The target is a PqqD family protein from Actinomycetes.

Target sequence: MTIEQAPVRTVYALEPDVRIRPLPEWAGALVYTPHSPDLHYLNTTAWTVLELCPGRTRDELAEAFVEFVGDTGVEPEQARELLADTVATLRKQHIIAETG

Starting nanobody, numbered sequentially along its chain: QVQLQESGGGLVQAGGSLRLSCAASGSISKFIAIGWYRQAPGKQRELVAHSYLRSYTDYADSVKGRFTISRDNAKNTVYLQMNSLKPEDTAVYYCNALRILGDDANVEYWGQGTQVTVSS

Computed backbone of the complex, before any changes:
């Protein structure tokens, strides 16, 4: 029988020492990941997800992203699929992680 | 279509202050970037300040410490507080906003501009 503990909030955060340079003229951002050394260009979608995700849980991020694009003609299911793919890429690139 | 309307420009003496406002016809919380550019006659338009979703900002080096961008999401308005104005700050100031349309598409909105003139 497991004793219930107080819930721990698992939220997205930037990986340590990640550096972000927005390039609004190109509708994107450059991101440097010094501990997995690489320079990444983020398109508008990836940049948007990066801006929305810190401090949010998986469900909070999904709700925020669906709302953020919802009045542009993107259906909620399409937005969730785009978000999931984008989060997977950002995690693979060592730009974001979940912490708790 | 979102409309952006600037106000607050005018003539001011060097060392003075002005506050520019940019009123949006829609929610500014939907912009990944919103802020200000300026263009002096015969010069390229240059970034002055942008506010991003995570509340951090980007400023041109020439205005750091003198200008402050801020948002009021409830009023759908972005402000540029300009202190310690110099004649070199004379320009038309434009509000600018960037919005994602999904699927890697985006749209950029511009206001019509407001003139700021700083006399010596």
């Amino acid at each position: 029988m497991t004793i219930e503990q107080a819930p721990v909030r698992t939220v997205y955060a930037l990986e340590p020492d990640v550096r972000i340079r927005p390039l609004p003229e190109w509708a994107g951002a450059l991101v440097y990941t010094p501990h997995s050394p690489d320079l990444h260009y983020l398109n508008t979608t990836a940049w948007t997800v990066l801006e929305l995700c810190p401090g949010r849980t998986r469900d909070e991020l999904a709700e925020a992203f669906v709302e953020f694009v919802g009045d542009t003609g993107v259906e909620p299911e399409q937005a969730r699929e785009l978000l999931a793919d984008t989060v997977a890429t950002l995690r693979k690139q060592h730009i974001i992680a979940e912490t708790g | 279509q979102v409309q952006l309307q600037e106000s607050g420009g005018g003539l001011v003496q060097a060392g003075g202050s002005l506050r520019l406002s940019c009123a949006a016809s829609g929610s500014i919380s939907k912009f990944i970037a919103i802020g200000w550019y300026r263009q002096a006659p015969g010069k390229q338009r240059e970034l002055v300040a942008h506010s991003y979703l995570r509340s951090y900002t980007d400023y041109a080096d020439s205005v750091k410490g003198r200008f402050t961008i801020s948002r009021d999401n409830a009023k759908n308005t972005v402000y540029l507080q300009m202190n310690s104005l110099k004649p070199e700050d004379t320009a038309v100031y434009y509000c600018n906003a960037l919005r994602i349309l999904g699927d890697d598409a985006n749209v950029e909105y511009w206001g019509q501009g407001t003139q700021v003139t700083v006399s010596s």

All structures and binding effects described here are computed, and none has been measured.

The first mutant, L53T/G102S, is a far poorer predicted binder than the starting design. In CDR2, L53 lies against target E51, L52 and F68, while G102 in CDR3 only grazes target T72 and V74. The mutant cannot be placed reliably on the target. Losing leucine's hydrophobic bulk is a plausible cause, but the two mutations cannot be separated.

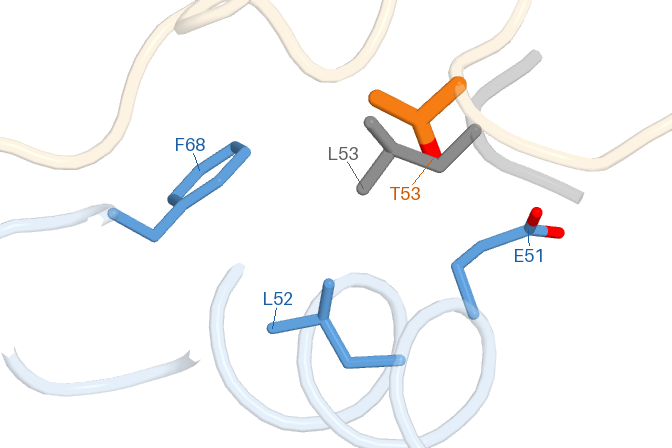
L53T near target E51, L52 and F68, with the old side chain in gray, the new one in orange and target residues in blue. Only one of the repeated predictions is pictured each time, with dashes for its possible hydrogen bonds; the discussion ignores those that don't recur across predictions.

G102N, again made on the starting design, is predicted to be deleterious. The asparagine merely brushes target T45 and V74. Binder D103 reaches target L82, but I100 leaves target T48, and D104 loses hydrogen bonds to target N43 and T45. A side chain here may disturb a loop shape that glycine allows.

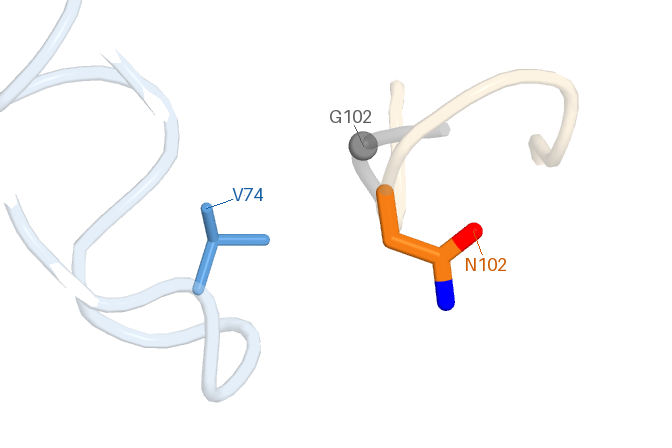
G102N beside target V74.

R99G/I100T is predicted to bind much worse. These CDR3 mutations remove R99's salt bridge to target D71 and I100's packing against target T44, T45, T48, F68 and V69. Glycine hardly reaches the target, and the smaller, polar threonine makes no lasting contact. Neighboring hydrogen bonds also vanish, suggesting that the loop has lost its anchorage.

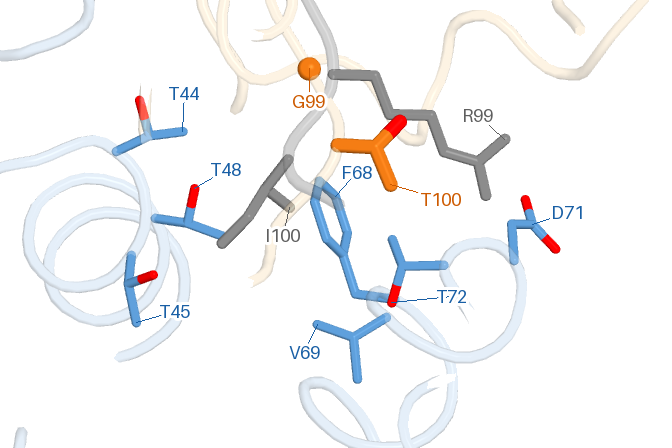
R99G/I100T with target T44, T45, T48, F68, V69 and D71.

I32F/Y52F gives a poorer predicted binder. In CDR1, I32 rests on target W47, T48 and E51, whereas phenylalanine keeps W47 but turns toward A27 and T44. In CDR2, F52 also keeps target W47 while trading P22 for P24. The rigid ring at 32 may fit less well, though either mutation could be responsible.

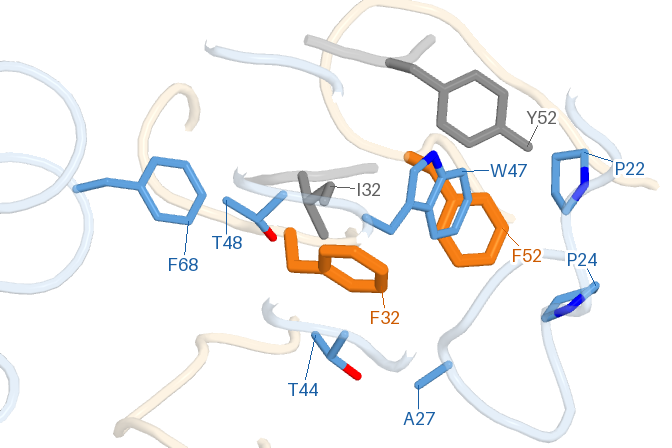
I32F/Y52F with target P22, P24, A27, T44, W47 and T48.

The predicted effect of R54A/D104Q is strongly deleterious. Alanine in CDR2 retains the backbone hydrogen bond to target E51, but gives up arginine's salt bridge to it and the packing on target P54. In CDR3, the longer, neutral glutamine reproduces none of D104's hydrogen bonds to target N43 and T45. Both losses probably matter.

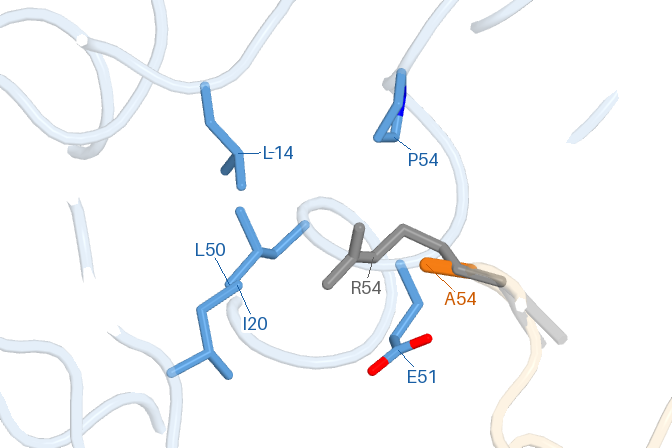
R54A near target L50, E51 and P54.

G102M is predicted to bind worse than the starting design. Unlike glycine, methionine packs against a hydrophobic group of target residues, F65, V69, V74 and L82. However, binder L101 and D104 lose backbone hydrogen bonds to target T72 and T45, respectively. As with asparagine, disturbing the loop seems to cost more than the side chain earns.

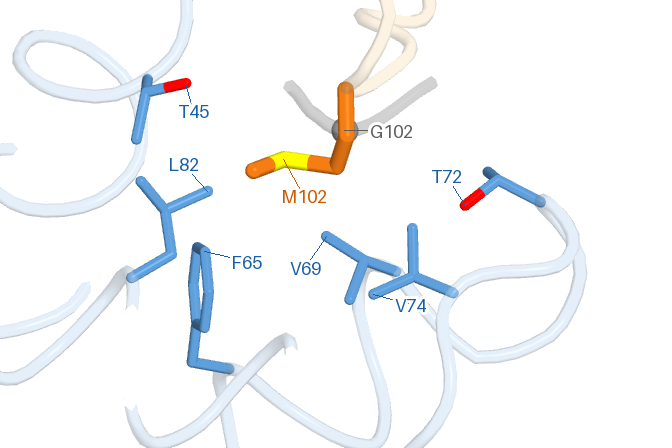
G102M with target F65, V69, V74 and L82.

N106Y/E108F is a better predicted binder and becomes the running best. Late in CDR3, tyrosine replaces N106's hydrogen bond to target T44 with packing on A27 and T44. E108 had no stable contact, whereas phenylalanine lies on target P24 and E25. The rings cover more surface, and removing a negative charge near target E25 may also help, though their separate shares are unknown.

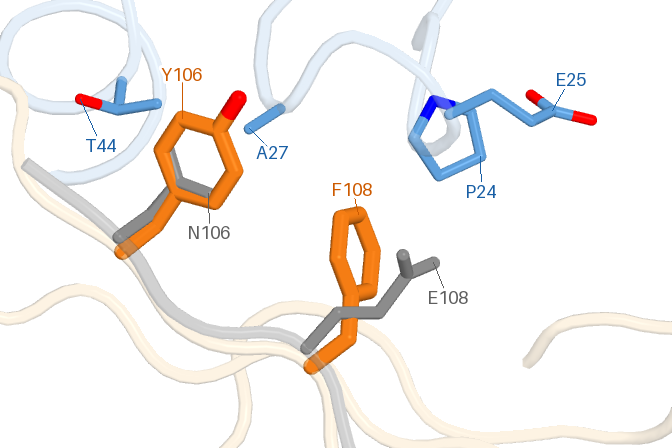
N106Y/E108F with target P24, E25, A27 and T44.

On this new background, Y52F/F108I is predicted to be deleterious. F52 keeps the tyrosine's contacts with target P22, P24 and W47, but I108 only skims P24 and E25, and binder Y106 slips off target T44. This hints that a flat ring suits position 108, although the missing hydroxyl at 52 could contribute.

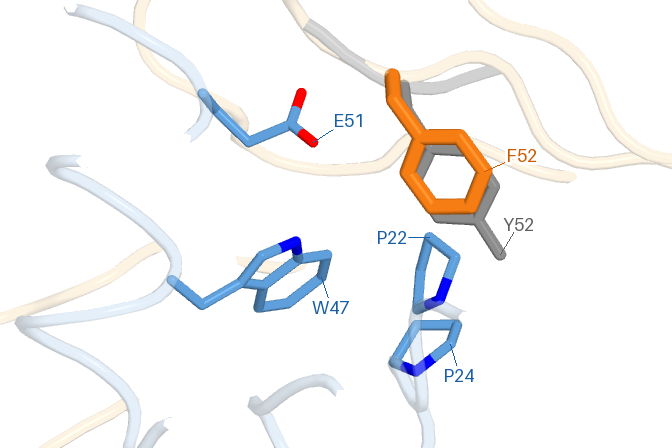
Y52F with target P22, P24 and W47.

L98Y makes a far poorer predicted binder. L98 in CDR3 sits against target A27 and W47, and tyrosine abandons both for P24 and E25. Framework Y37 gains a hydrogen bond to target E25, while binder Y106 loses target T44. The site by the target's tryptophan appears to need leucine's particular size and shape.

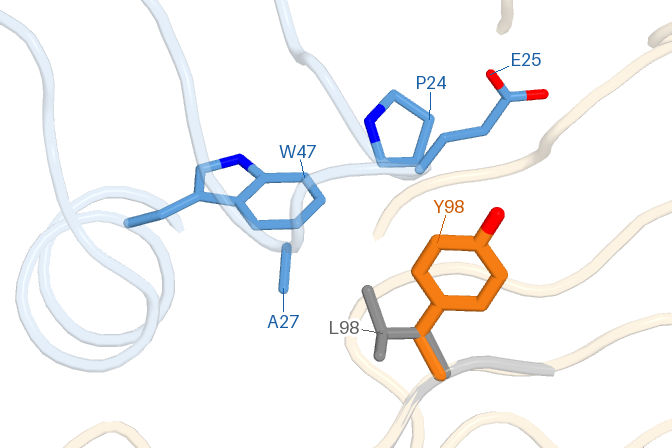
L98Y with target P24, E25, A27 and W47.

L53N/I100D is also predicted to bind far worse than the running best. Both original side chains touch target F68, with L53 also on target E51 and L52, and I100 on target T44. No trustworthy binding mode emerges for the mutant. An amide and a carboxylate are costly to strip of water, so they probably suit this hydrophobic surface poorly.

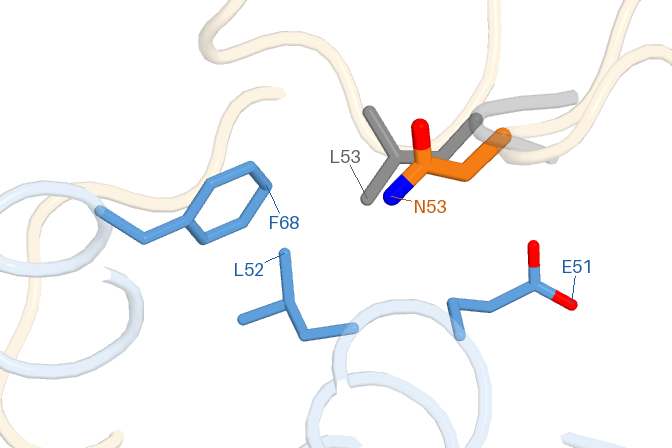
L53N near target E51, L52 and F68, with the mutant overlaid on the earlier design's pose.

For Y52F/L98P, the prediction is again strongly deleterious. F52 preserves its packing on target P22, P24 and W47, whereas P98 keeps A27 but loses W47. Further along CDR3, L101 detaches from target T72. Proline's short reach and constrained backbone make it the likelier cause, though it is not tested alone.

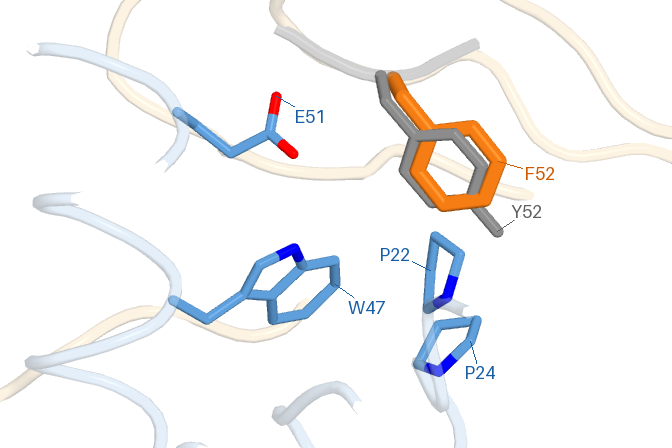
Y52F with target P22, P24, W47 and E51.

R54G is a poorer predicted binder. The backbone hydrogen bond to target E51 survives, but the salt bridge and the packing on target E51 and P54 disappear, and binder I32 also loses touch with E51. This single mutation suggests that the long, positive side chain is valuable beside the target's glutamate.

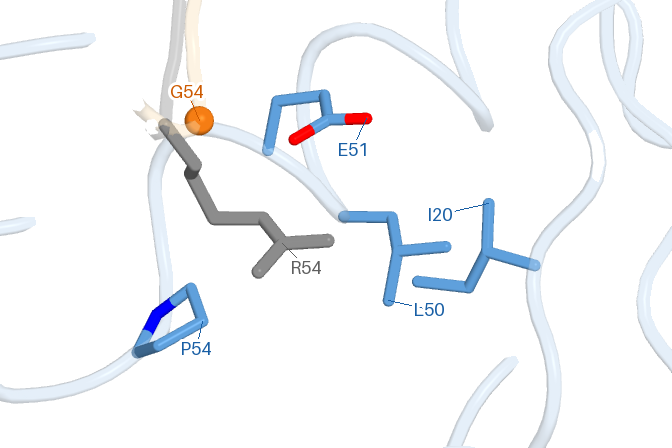
R54G near target L50, E51 and P54.

I32M/L98W is predicted to bind much worse. Methionine keeps isoleucine's contacts with target W47, T48 and E51, and tryptophan adds T44 to leucine's A27 and W47. Elsewhere, binder Y52 loses target P24, and R54 loses its backbone hydrogen bond to target E51. The bulky indole may push CDR2 out of place, but the contacts hardly explain so large a drop.

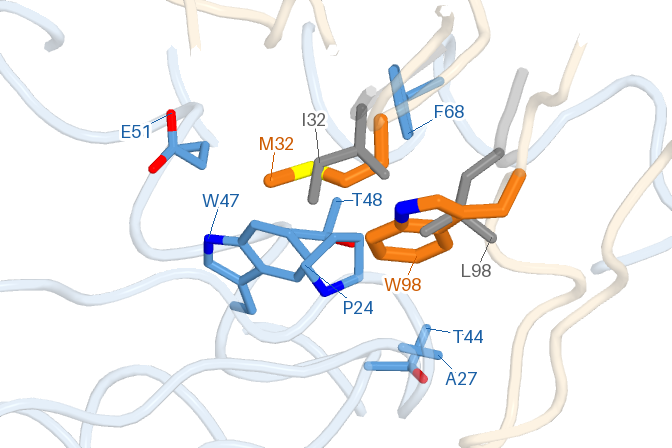
I32M/L98W with target A27, T44, W47, T48 and E51.

S29Y/R54V is a much poorer predicted binder as well. Position 29 in CDR1 stays at the fringe, with tyrosine, like serine, only brushing target F68. Valine keeps the packing on target E51 and P54 but cannot form the salt bridge, and binder Y56 loses its hydrogen bond to E51. Packing alone seems unable to replace arginine's charge, though Y29 may share the blame.

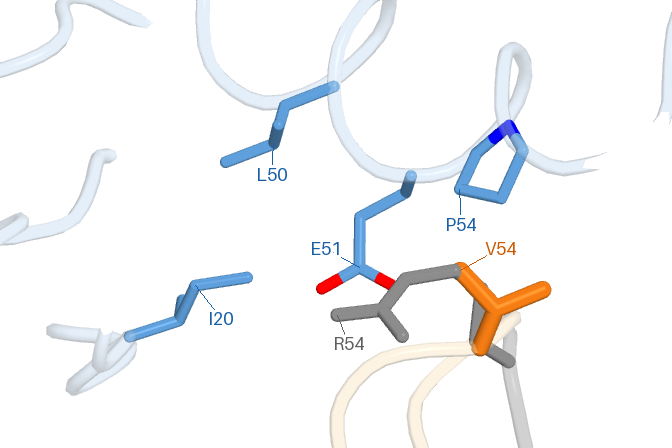
R54V near target L50, E51 and P54.

K30W is predicted to be deleterious. In CDR1, K30 donates a hydrogen bond to the backbone of target E67, while tryptophan loses it and makes only glancing contact with target F68 and D71. A flexible, positive side chain probably fits this acidic edge better than a large ring.

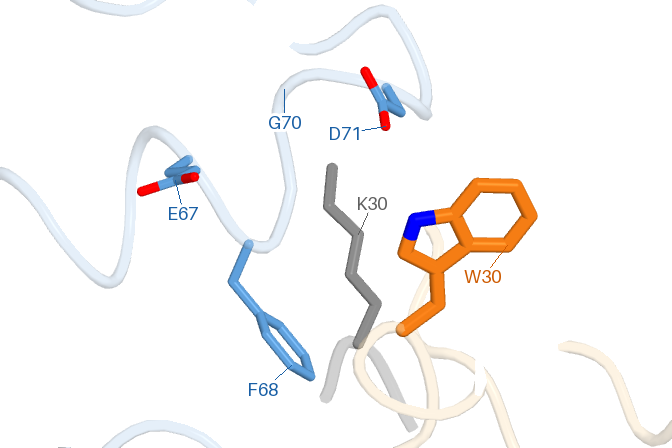
K30W with target E67, F68 and D71.

A105P is predicted to be neutral, and it is not carried forward. A105 in CDR3 scarcely meets target T44, and proline makes no lasting contact. Although binder R54 loses its backbone hydrogen bond to target E51, position 105 seems to contribute little.

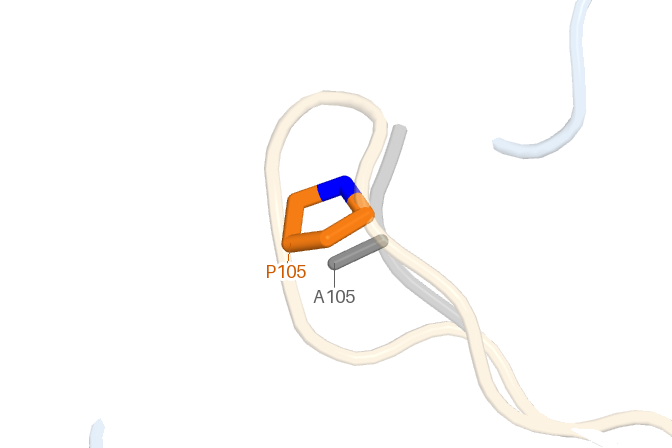
A105P, with no target residue near enough to be drawn.

I32L is predicted to bind better and joins N106Y/E108F in the running best. Leucine touches the same target residues as isoleucine, W47, T48 and E51, and binder D103 gains contact with target L82. That contact also appeared in poorer mutants, so the contacts leave the gain unexplained. Leucine's different branching may simply fit more comfortably.

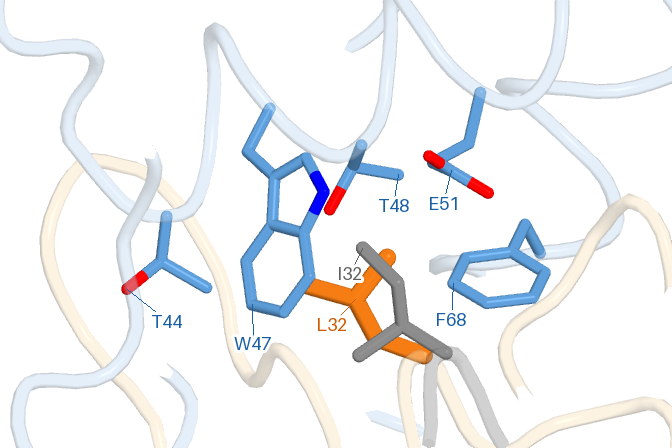
I32L with target W47, T48 and E51.

L53G/I100V is predicted to be strongly deleterious. Glycine removes the side chain that covers target E51, L52 and F68, and valine shortens the one lying on target T44, T45, T48 and F68. The model finds no dependable pose. Each mutation sheds hydrophobic bulk, and either or both may account for the result.

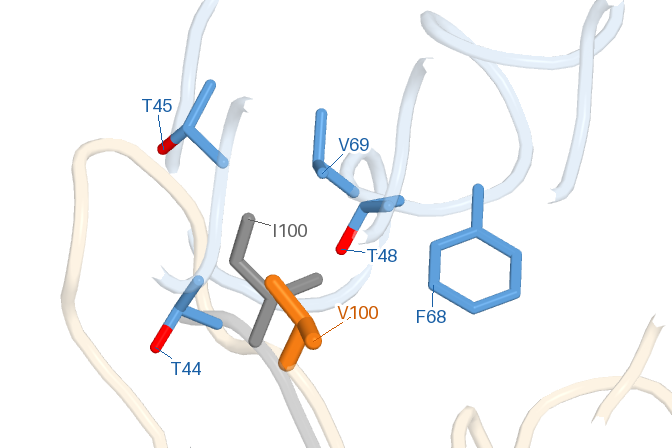
I100V with target T44, T45, T48, F68 and V69.

I100L/L101F is a better predicted binder and is kept. L100 retains target T44, T45 and T48 and exchanges F68 for F65 and V69. Next to it in CDR3, F101 still packs on target T72, though without L101's backbone hydrogen bond. Leucine may settle better among the target's hydrophobic residues, but neither mutation can be credited alone.

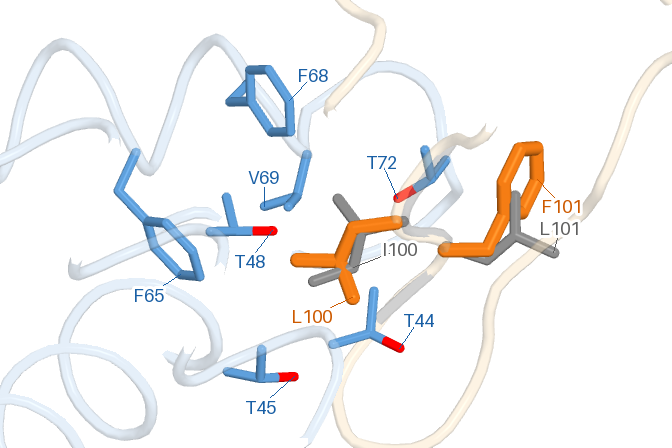
I100L/L101F with target T44, T45, T48, F65, V69 and T72.

The best design overall carries I32L/I100L/L101F/N106Y/E108F. It is a far better predicted binder than the starting nanobody, and its interface is modelled with confidence.

Final sequence: QVQLQESGGGLVQAGGSLRLSCAASGSISKFLAIGWYRQAPGKQRELVAHSYLRSYTDYADSVKGRFTISRDNAKNTVYLQMNSLKPEDTAVYYCNALRLFGDDAYVFYWGQGTQVTVSS

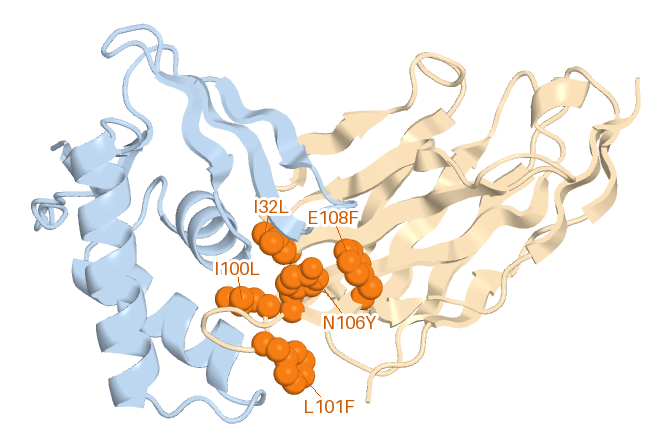
The final complex, with the target in pale blue, the binder in pale orange and the side chains that differ from the start as orange spheres.

Against this target, the predictions favor a core of medium-sized aliphatic side chains. The binder places L32 and L98 on target W47, L53 on target L52 and F68, and L100 among target T44, T45, T48, F65 and V69. Aromatic rings suit the surrounding surface, with binder Y52 and Y56 at target P22, F108 at P24, Y106 at A27 and T44, and F101 at T72. Positive side chains are favored opposite the target's acidic groups, with binder R54 at E51, and K30 and R99 at D71. Glycine remains the preferred residue at binder position 102.

The predictions argue against large rings at binder positions 30 and 98, and against removing the charge at 54. On the evidence of paired mutations, they also disfavor small or polar residues at 53 and 100, and proline at 98. Added contacts are worth little when they displace those that neighboring residues already make.